# A nanobody against 2-hydroxy-6-oxo-6-phenylhexa-2,4-dienoate hydrolase

The surface this nanobody covers lies mostly near the N-terminus of its target, 2-hydroxy-6-oxo-6-phenylhexa-2,4-dienoate hydrolase. It takes in a strand, the loop that follows it, and neighbouring helical segments joined by a pair of glycines.

Target sequence: MKFYRLGKKENPVIFLLPGTCCHWKANFGGVIPLLTDVFQVVCVSYDGFDETEQTEFPDMLTETKRLESYIQKKFGGRICAAYGCSLGGSFVGLLIQRRKIQIEHGILGSSDLDQAGALKAGLEAALISGILARMFRKGTLPGFMKKRLEKKPPKEQEYYQKMLEMFGVGSTRMSFVTVRSIRRQFYSDLVTPLETDISVPGTTIHCFYAAKMGEEYLQRYQKHFRQPDIRRQELQHEELLVSYPEKWAEEVKSCCGLLHL

Starting nanobody sequence: QLQLVESGGGLVQAGGSMRLSCAASRNIEYAEYGWHRQAPGKQRELVAKIFYGYTNYADSVKGRFTISRDNTKNTVYLQMNSLKVEDTAVYYCAALDLTDGEDYWGQGTQVTVSS

Here is the predicted structure of the unmutated complex.
């Protein structure tokens, strides 16, 4: 696991946790400069998803322990914030519930917090990993998916294009990623338990609720967290991050009490 | 420490094109580069910025100007097309070193667009 530290060392620390199968630069490259004015930004690069290392993704719990060890060693076990993009929100939840480190502000970005039994999770992970591995190897969408995208309204096409750029589609940058790492990441996210009614003294939990995902996801946030700060957005999955980066940065700073500093 | 040197400015007819260059004295691994401009009697304004491959433009220049970066030459470019008299300004290159948050500025280059 690799960590990229940016911004002034005296600033409050924020960890940026990528989404499923995302490279840290593709996920957060558009927003990092918007945060370094008030934060020291630590970009996390998961095992199996960093081109500078010869690693494979192990599972969510192993990676969480590696995150905890790094935070303990480099920051004395305390950070201002952690933002999790989609899957990264599951990591934020795990970091908070395990109480091995202190996080003042946990921010979940459009996280689905899906849970499944081992059989269903295995089938879904196997299917998804095959599709994504091909996309990473080719650097393009499969033809049938491209045709379906072309039938969507132009505004939705623009959003999906930005989402594909976040996944690294349009280059061979991700061609080093193994099918095993993709499968393990999808599988472990589905089967790694998250507690209910999570409340940790000194931690505020913020949920960027993308309302176009559906009301089921609001219910999941309210199930897992005691009195979370729900920030409702009439947007699609991660649309705030990919389409409105300045507003995304304002919302993150607002969560931490650092807006307009 | 870091020096930024702009070049490529000068006189151009309205509707014409020009490319500005900004040479950095060394490579900065995690830098946001920007072009700013200051017209006579006006405040300095952001024109375009680039980090890695992510670009942002002022509304007044969208579709006409393109920022790009050549990491092998430590050089940032501003391609300016369909130039207007209103684009007349001193153009400054800037770099934000994201590693430590330090800002660096070039000396500026004059761009004059004649009607």

Residues are numbered sequentially along each chain, not by an antibody scheme. All structures and binding changes here are computed predictions, unconfirmed by measurement.

In the starting model, the binder's CDR1 sets Y30 against target L6 and W24, and E32 against target P33. Its CDR2 residues F51, Y52 and Y54 cover the target between K25 and P33, while L98 of CDR3 meets target G7, P33 and T36. Each design adds one mutation to the template, meaning the best design so far, and is compared with it.

## CDR1 and the target's strand

Is binding to the target enhanced by Y30W?

No, it is predicted to be essentially unaltered. The binder's tyrosine rests against target L6 and W24, and the larger tryptophan also reaches Y4 and K25. The wider coverage brings no evident benefit, suggesting that the smaller ring already does what this site needs. The template keeps Y30.

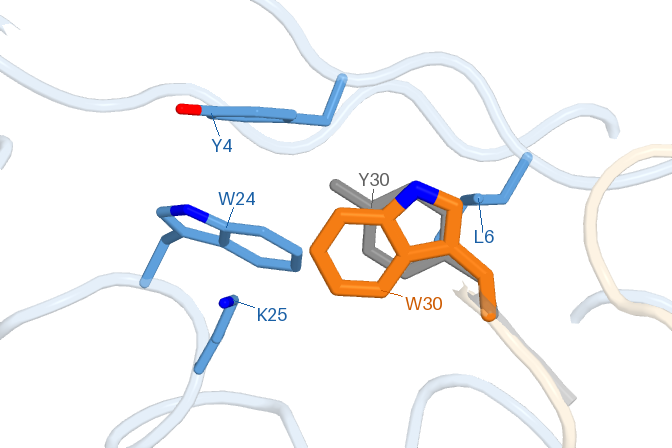
Y30W beside target Y4, L6, W24 and K25, with the old side chain in gray, the new one in orange and target residues in blue. These views use one predicted model apiece and draw its polar contacts as dashes; the discussion ignores those that don't recur across predictions.

## CDR2 and the glycine loop

Does Y54D damage the interface?

Yes, predicted binding suffers badly. The binder's Y54 lies across target G29 and G30 and hydrogen-bonds to the backbone of K25 and A26. With aspartate, the binder cannot be placed reliably. A short, charged side chain probably covers the glycines poorly and is costly to remove from water, so the template stays as it is.

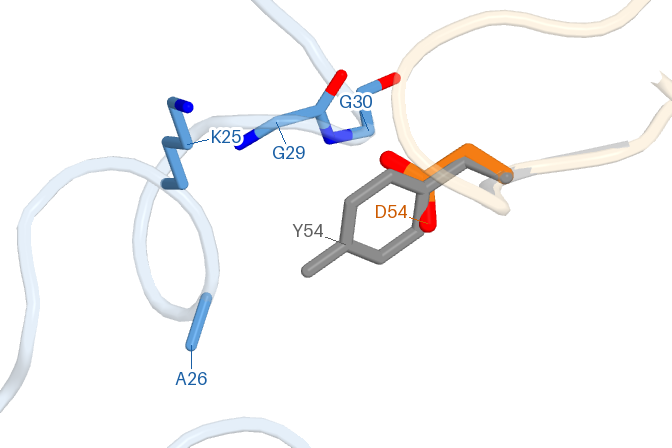
Y54D laid onto the earlier design's pose, with target K25, A26, G29 and G30.

Is F51N beneficial, detrimental or neutral?

Detrimental, by a large predicted margin. The binder's F51 sits against target G29, I32 and P33, a largely nonpolar patch, whereas the asparagine design yields no trustworthy model of the complex. A small polar amide is presumably a poor substitute for the hydrophobic ring. F51 stays.

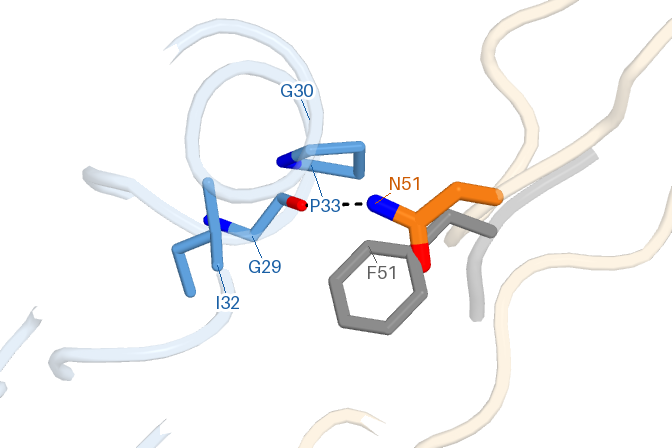
F51N with target G29, G30, I32 and P33.

Does Y54H count as a gain, a loss or neutral for binding?

Neutral, in the prediction. Like tyrosine, histidine covers target G29 and G30 and hydrogen-bonds to the backbone of K25, although the bond to A26 is gone. This suggests that a flat ring matters more than that particular bond. The template is unchanged.

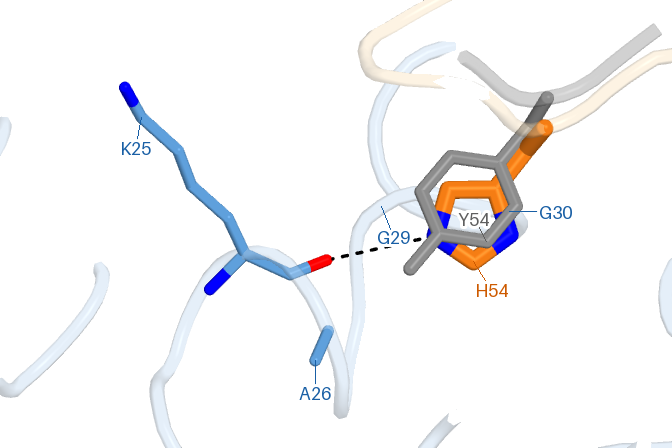
Y54H with target K25, A26, G29 and G30.

Does Y54F enhance binding?

Yes, predicted binding is enhanced. Removing the hydroxyl gives up the hydrogen bonds to the target backbone at K25 and A26, but the ring still covers G29 and G30 and now nestles against A26. Glycine has no side chain, so a ring can lie close to its backbone. The hydroxyl's bonds may not have repaid the cost of shedding its water. Y54F enters the template.

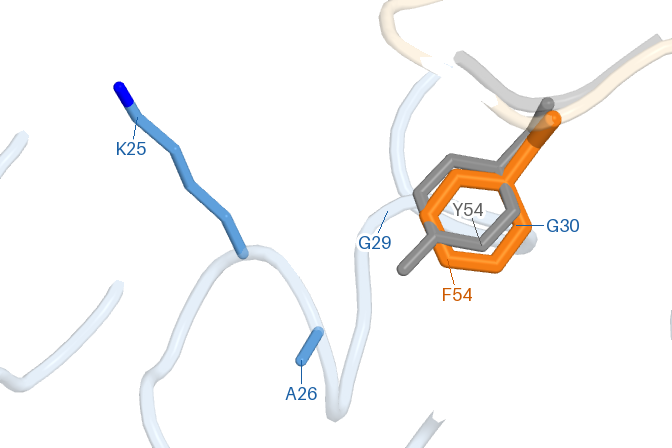
Y54F with target K25, A26, G29 and G30.

## CDR3 between loop and helix

Does L98Y harm the interface?

Yes, binding is expected to suffer greatly. The binder's L98 leans on target P33 and T36 while its backbone hydrogen-bonds to that of target G7. The tyrosine design has no dependable binding position. Its longer, rigid side chain may not fit without pulling the backbones apart. L98 is retained.

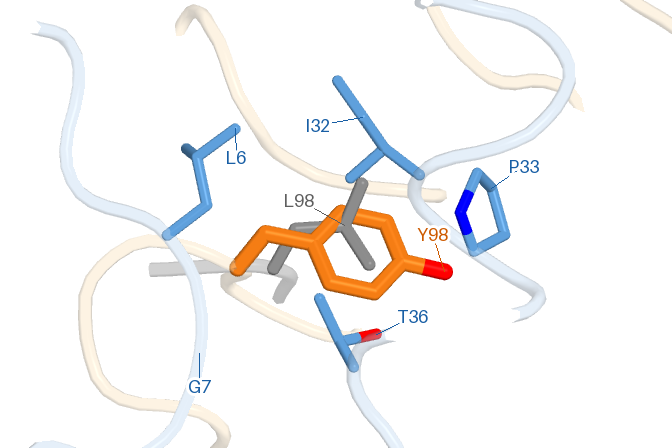
L98Y with target L6, G7, I32, P33 and T36.

Which word suits L98F: beneficial, detrimental or neutral?

Detrimental, and strongly so in the prediction. Leucine's fit against target G7, P33 and T36 again gives way to an uncertain complex. Since phenylalanine has no hydroxyl, the likelier problem with both aromatics is their bulk or shape. The template keeps its branched leucine.

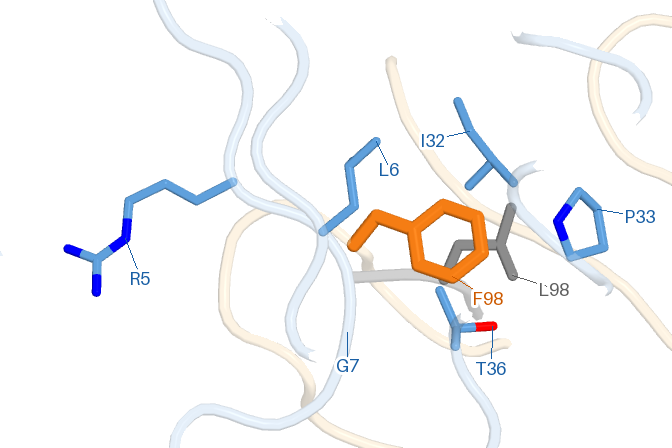
L98F with target R5, L6, G7, I32, P33 and T36.

## The glycine loop and the nearby proline

Is F54S a gain, a loss or neutral?

A large predicted loss. The binder's F54 covers target A26, G29 and G30, and with serine the modelling settles on no convincing arrangement. Serine is uncharged yet fares badly, as aspartate does, which points to the missing ring as a shared cause. F54 remains.

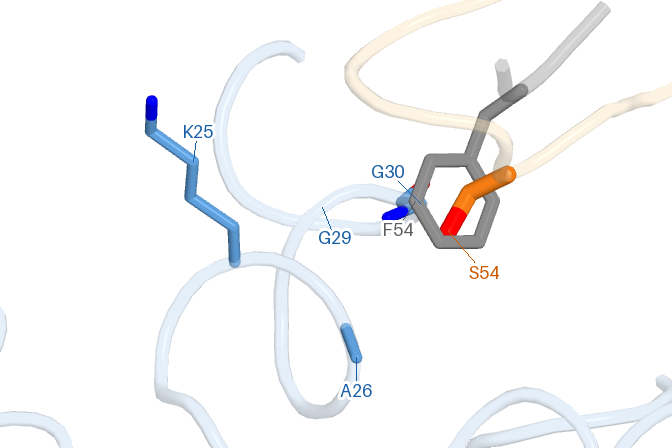
F54S with target K25, A26, G29 and G30.

Is binding enhanced by E32G?

No, it is predicted to be sharply diminished. E32, in the binder's CDR1, touches target P33, and the glycine design cannot be positioned with confidence. That contact alone hardly explains so large an effect. Glycine may also loosen the binder's loop, and this design cannot show whether the charge matters. E32 stays.

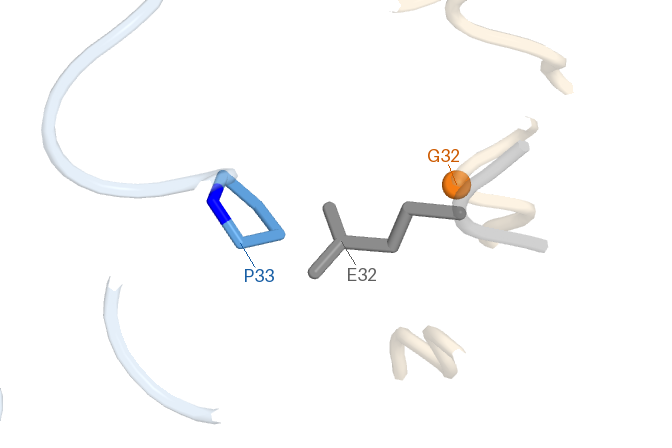
E32G with target P33.

## CDR3 and the loop after the strand

Does G101M damage the interface?

No, it is predicted to benefit binding greatly. The binder's glycine only grazes target K8, whereas methionine lies against G7, K8 and T36. Binder L98 gives up its own contact with T36 in the process. The flexible, nonpolar side chain probably fills vacant space between the target's loop and helix, more than covering that loss. G101M joins Y54F in the template.

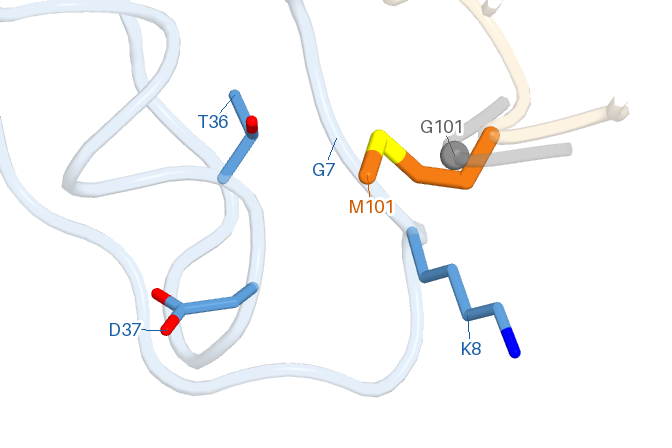
G101M with target G7, K8, T36 and D37.

## CDR2 along the helix and glycine loop

Would Y52L be called beneficial, detrimental or neutral?

Beneficial, according to the prediction. The binder's tyrosine contacts target K25, while leucine meets both K25 and W24. Its compact, branched shape may fit better against the tryptophan ring and the hydrocarbon stem of the lysine. Y52L is carried forward with Y54F and G101M.

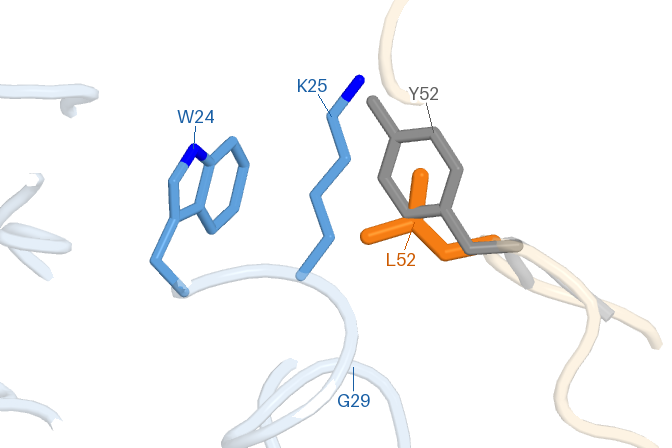
Y52L with target W24, K25 and G29.

For binding, is F54K a gain, a loss or neutral?

A predicted loss. Lysine still runs across target G29 and G30 but lacks phenylalanine's contact with A26. Its flexible chain probably replaces only part of the ring's flat face, and its charge gains no modelled partner. The template keeps F54.

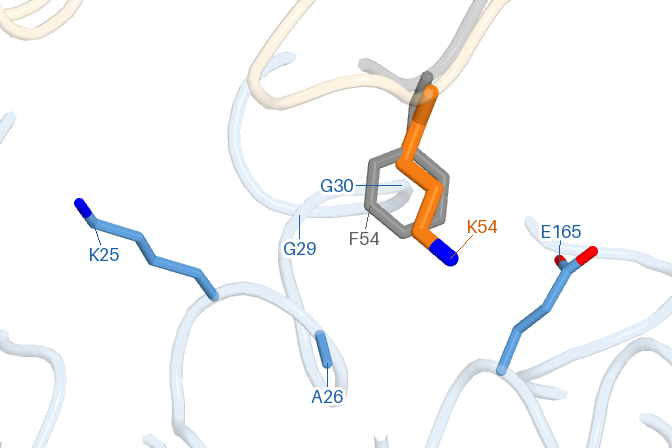
F54K with target K25, A26, G29, G30 and E165.

Does F54L strengthen binding to the target?

No, computed binding is diminished. Leucine keeps the contact with target G29 but loses those with A26 and G30. Hydrophobicity alone seems insufficient here, as a branched side chain cannot lie along the backbone the way a ring does. F54 is retained.

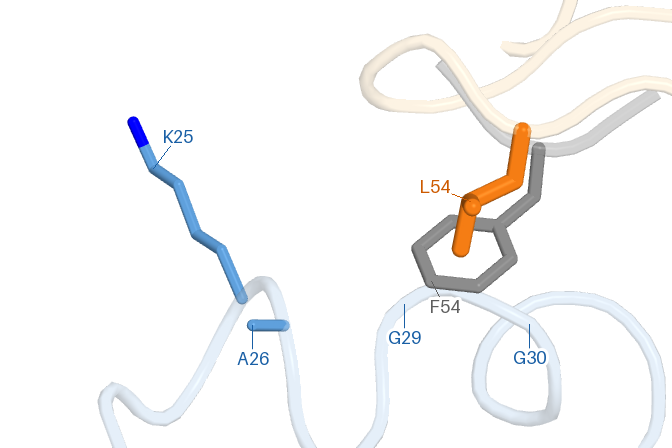
F54L with target K25, A26, G29 and G30.

## CDR1 between strand and helix

Does Y30F weaken the interface?

No, binding is predicted to hold about level. In the current template, binder Y30 touches target Y4, L6 and W24, and phenylalanine does the same. The hydroxyl appears to contribute little, and with no advantage to the swap, Y30 stays.

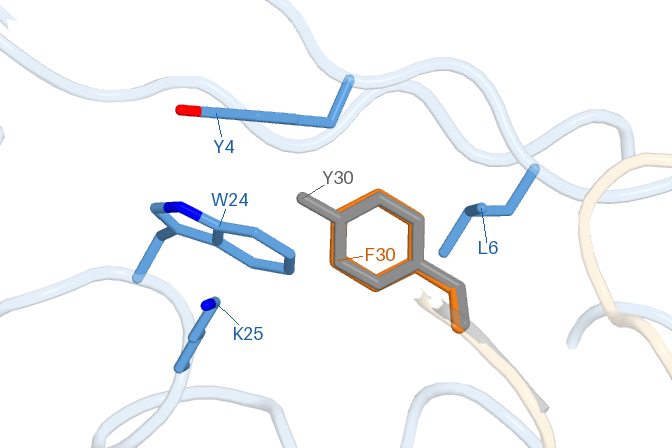
Y30F with target Y4, L6, W24 and K25.

## The whole interface

The best design of the series is Y52L/Y54F/G101M. Its predicted binding is far better than that of the start, and its interface is modelled with confidence.

Final sequence: QLQLVESGGGLVQAGGSMRLSCAASRNIEYAEYGWHRQAPGKQRELVAKIFLGFTNYADSVKGRFTISRDNTKNTVYLQMNSLKVEDTAVYYCAALDLTDMEDYWGQGTQVTVSS

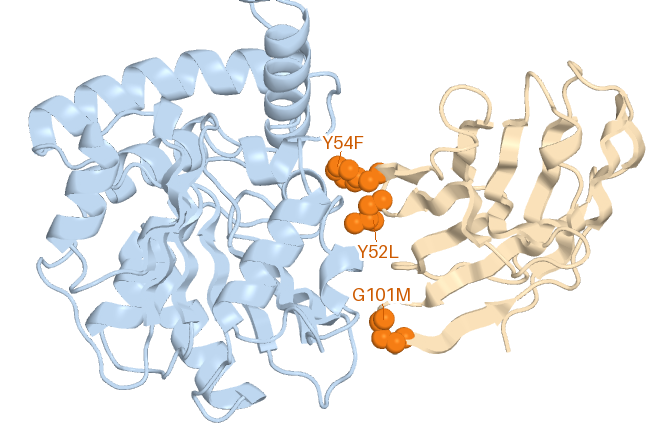
The whole final complex, with the target in pale blue, the binder in pale orange and the side chains of Y52L/Y54F/G101M as orange spheres.

What does this target want from a binder?

The predictions favor closely fitted, mostly nonpolar side chains, with a shape suited to each site. In CDR2, they favor phenylalanine at 51 against target G29, I32 and P33, leucine at 52 against W24 and K25, and a flat ring at 54 over A26 and the glycines. Phenylalanine is the best ring tried there, ahead of tyrosine and histidine despite their hydrogen bonds.

In CDR3, they favor leucine at 98, with its backbone bond to target G7, and methionine at 101 reaching G7, K8 and T36. In CDR1, they favor keeping glutamate at 32 beside target P33, while tyrosine, phenylalanine and tryptophan serve about equally at 30.

The choices to avoid, on these predictions, are aromatic bulk at binder position 98, glycine at 32 or 101, and small polar residues in place of the rings at 51 and 54. Lysine and leucine at 54 also fall short of phenylalanine.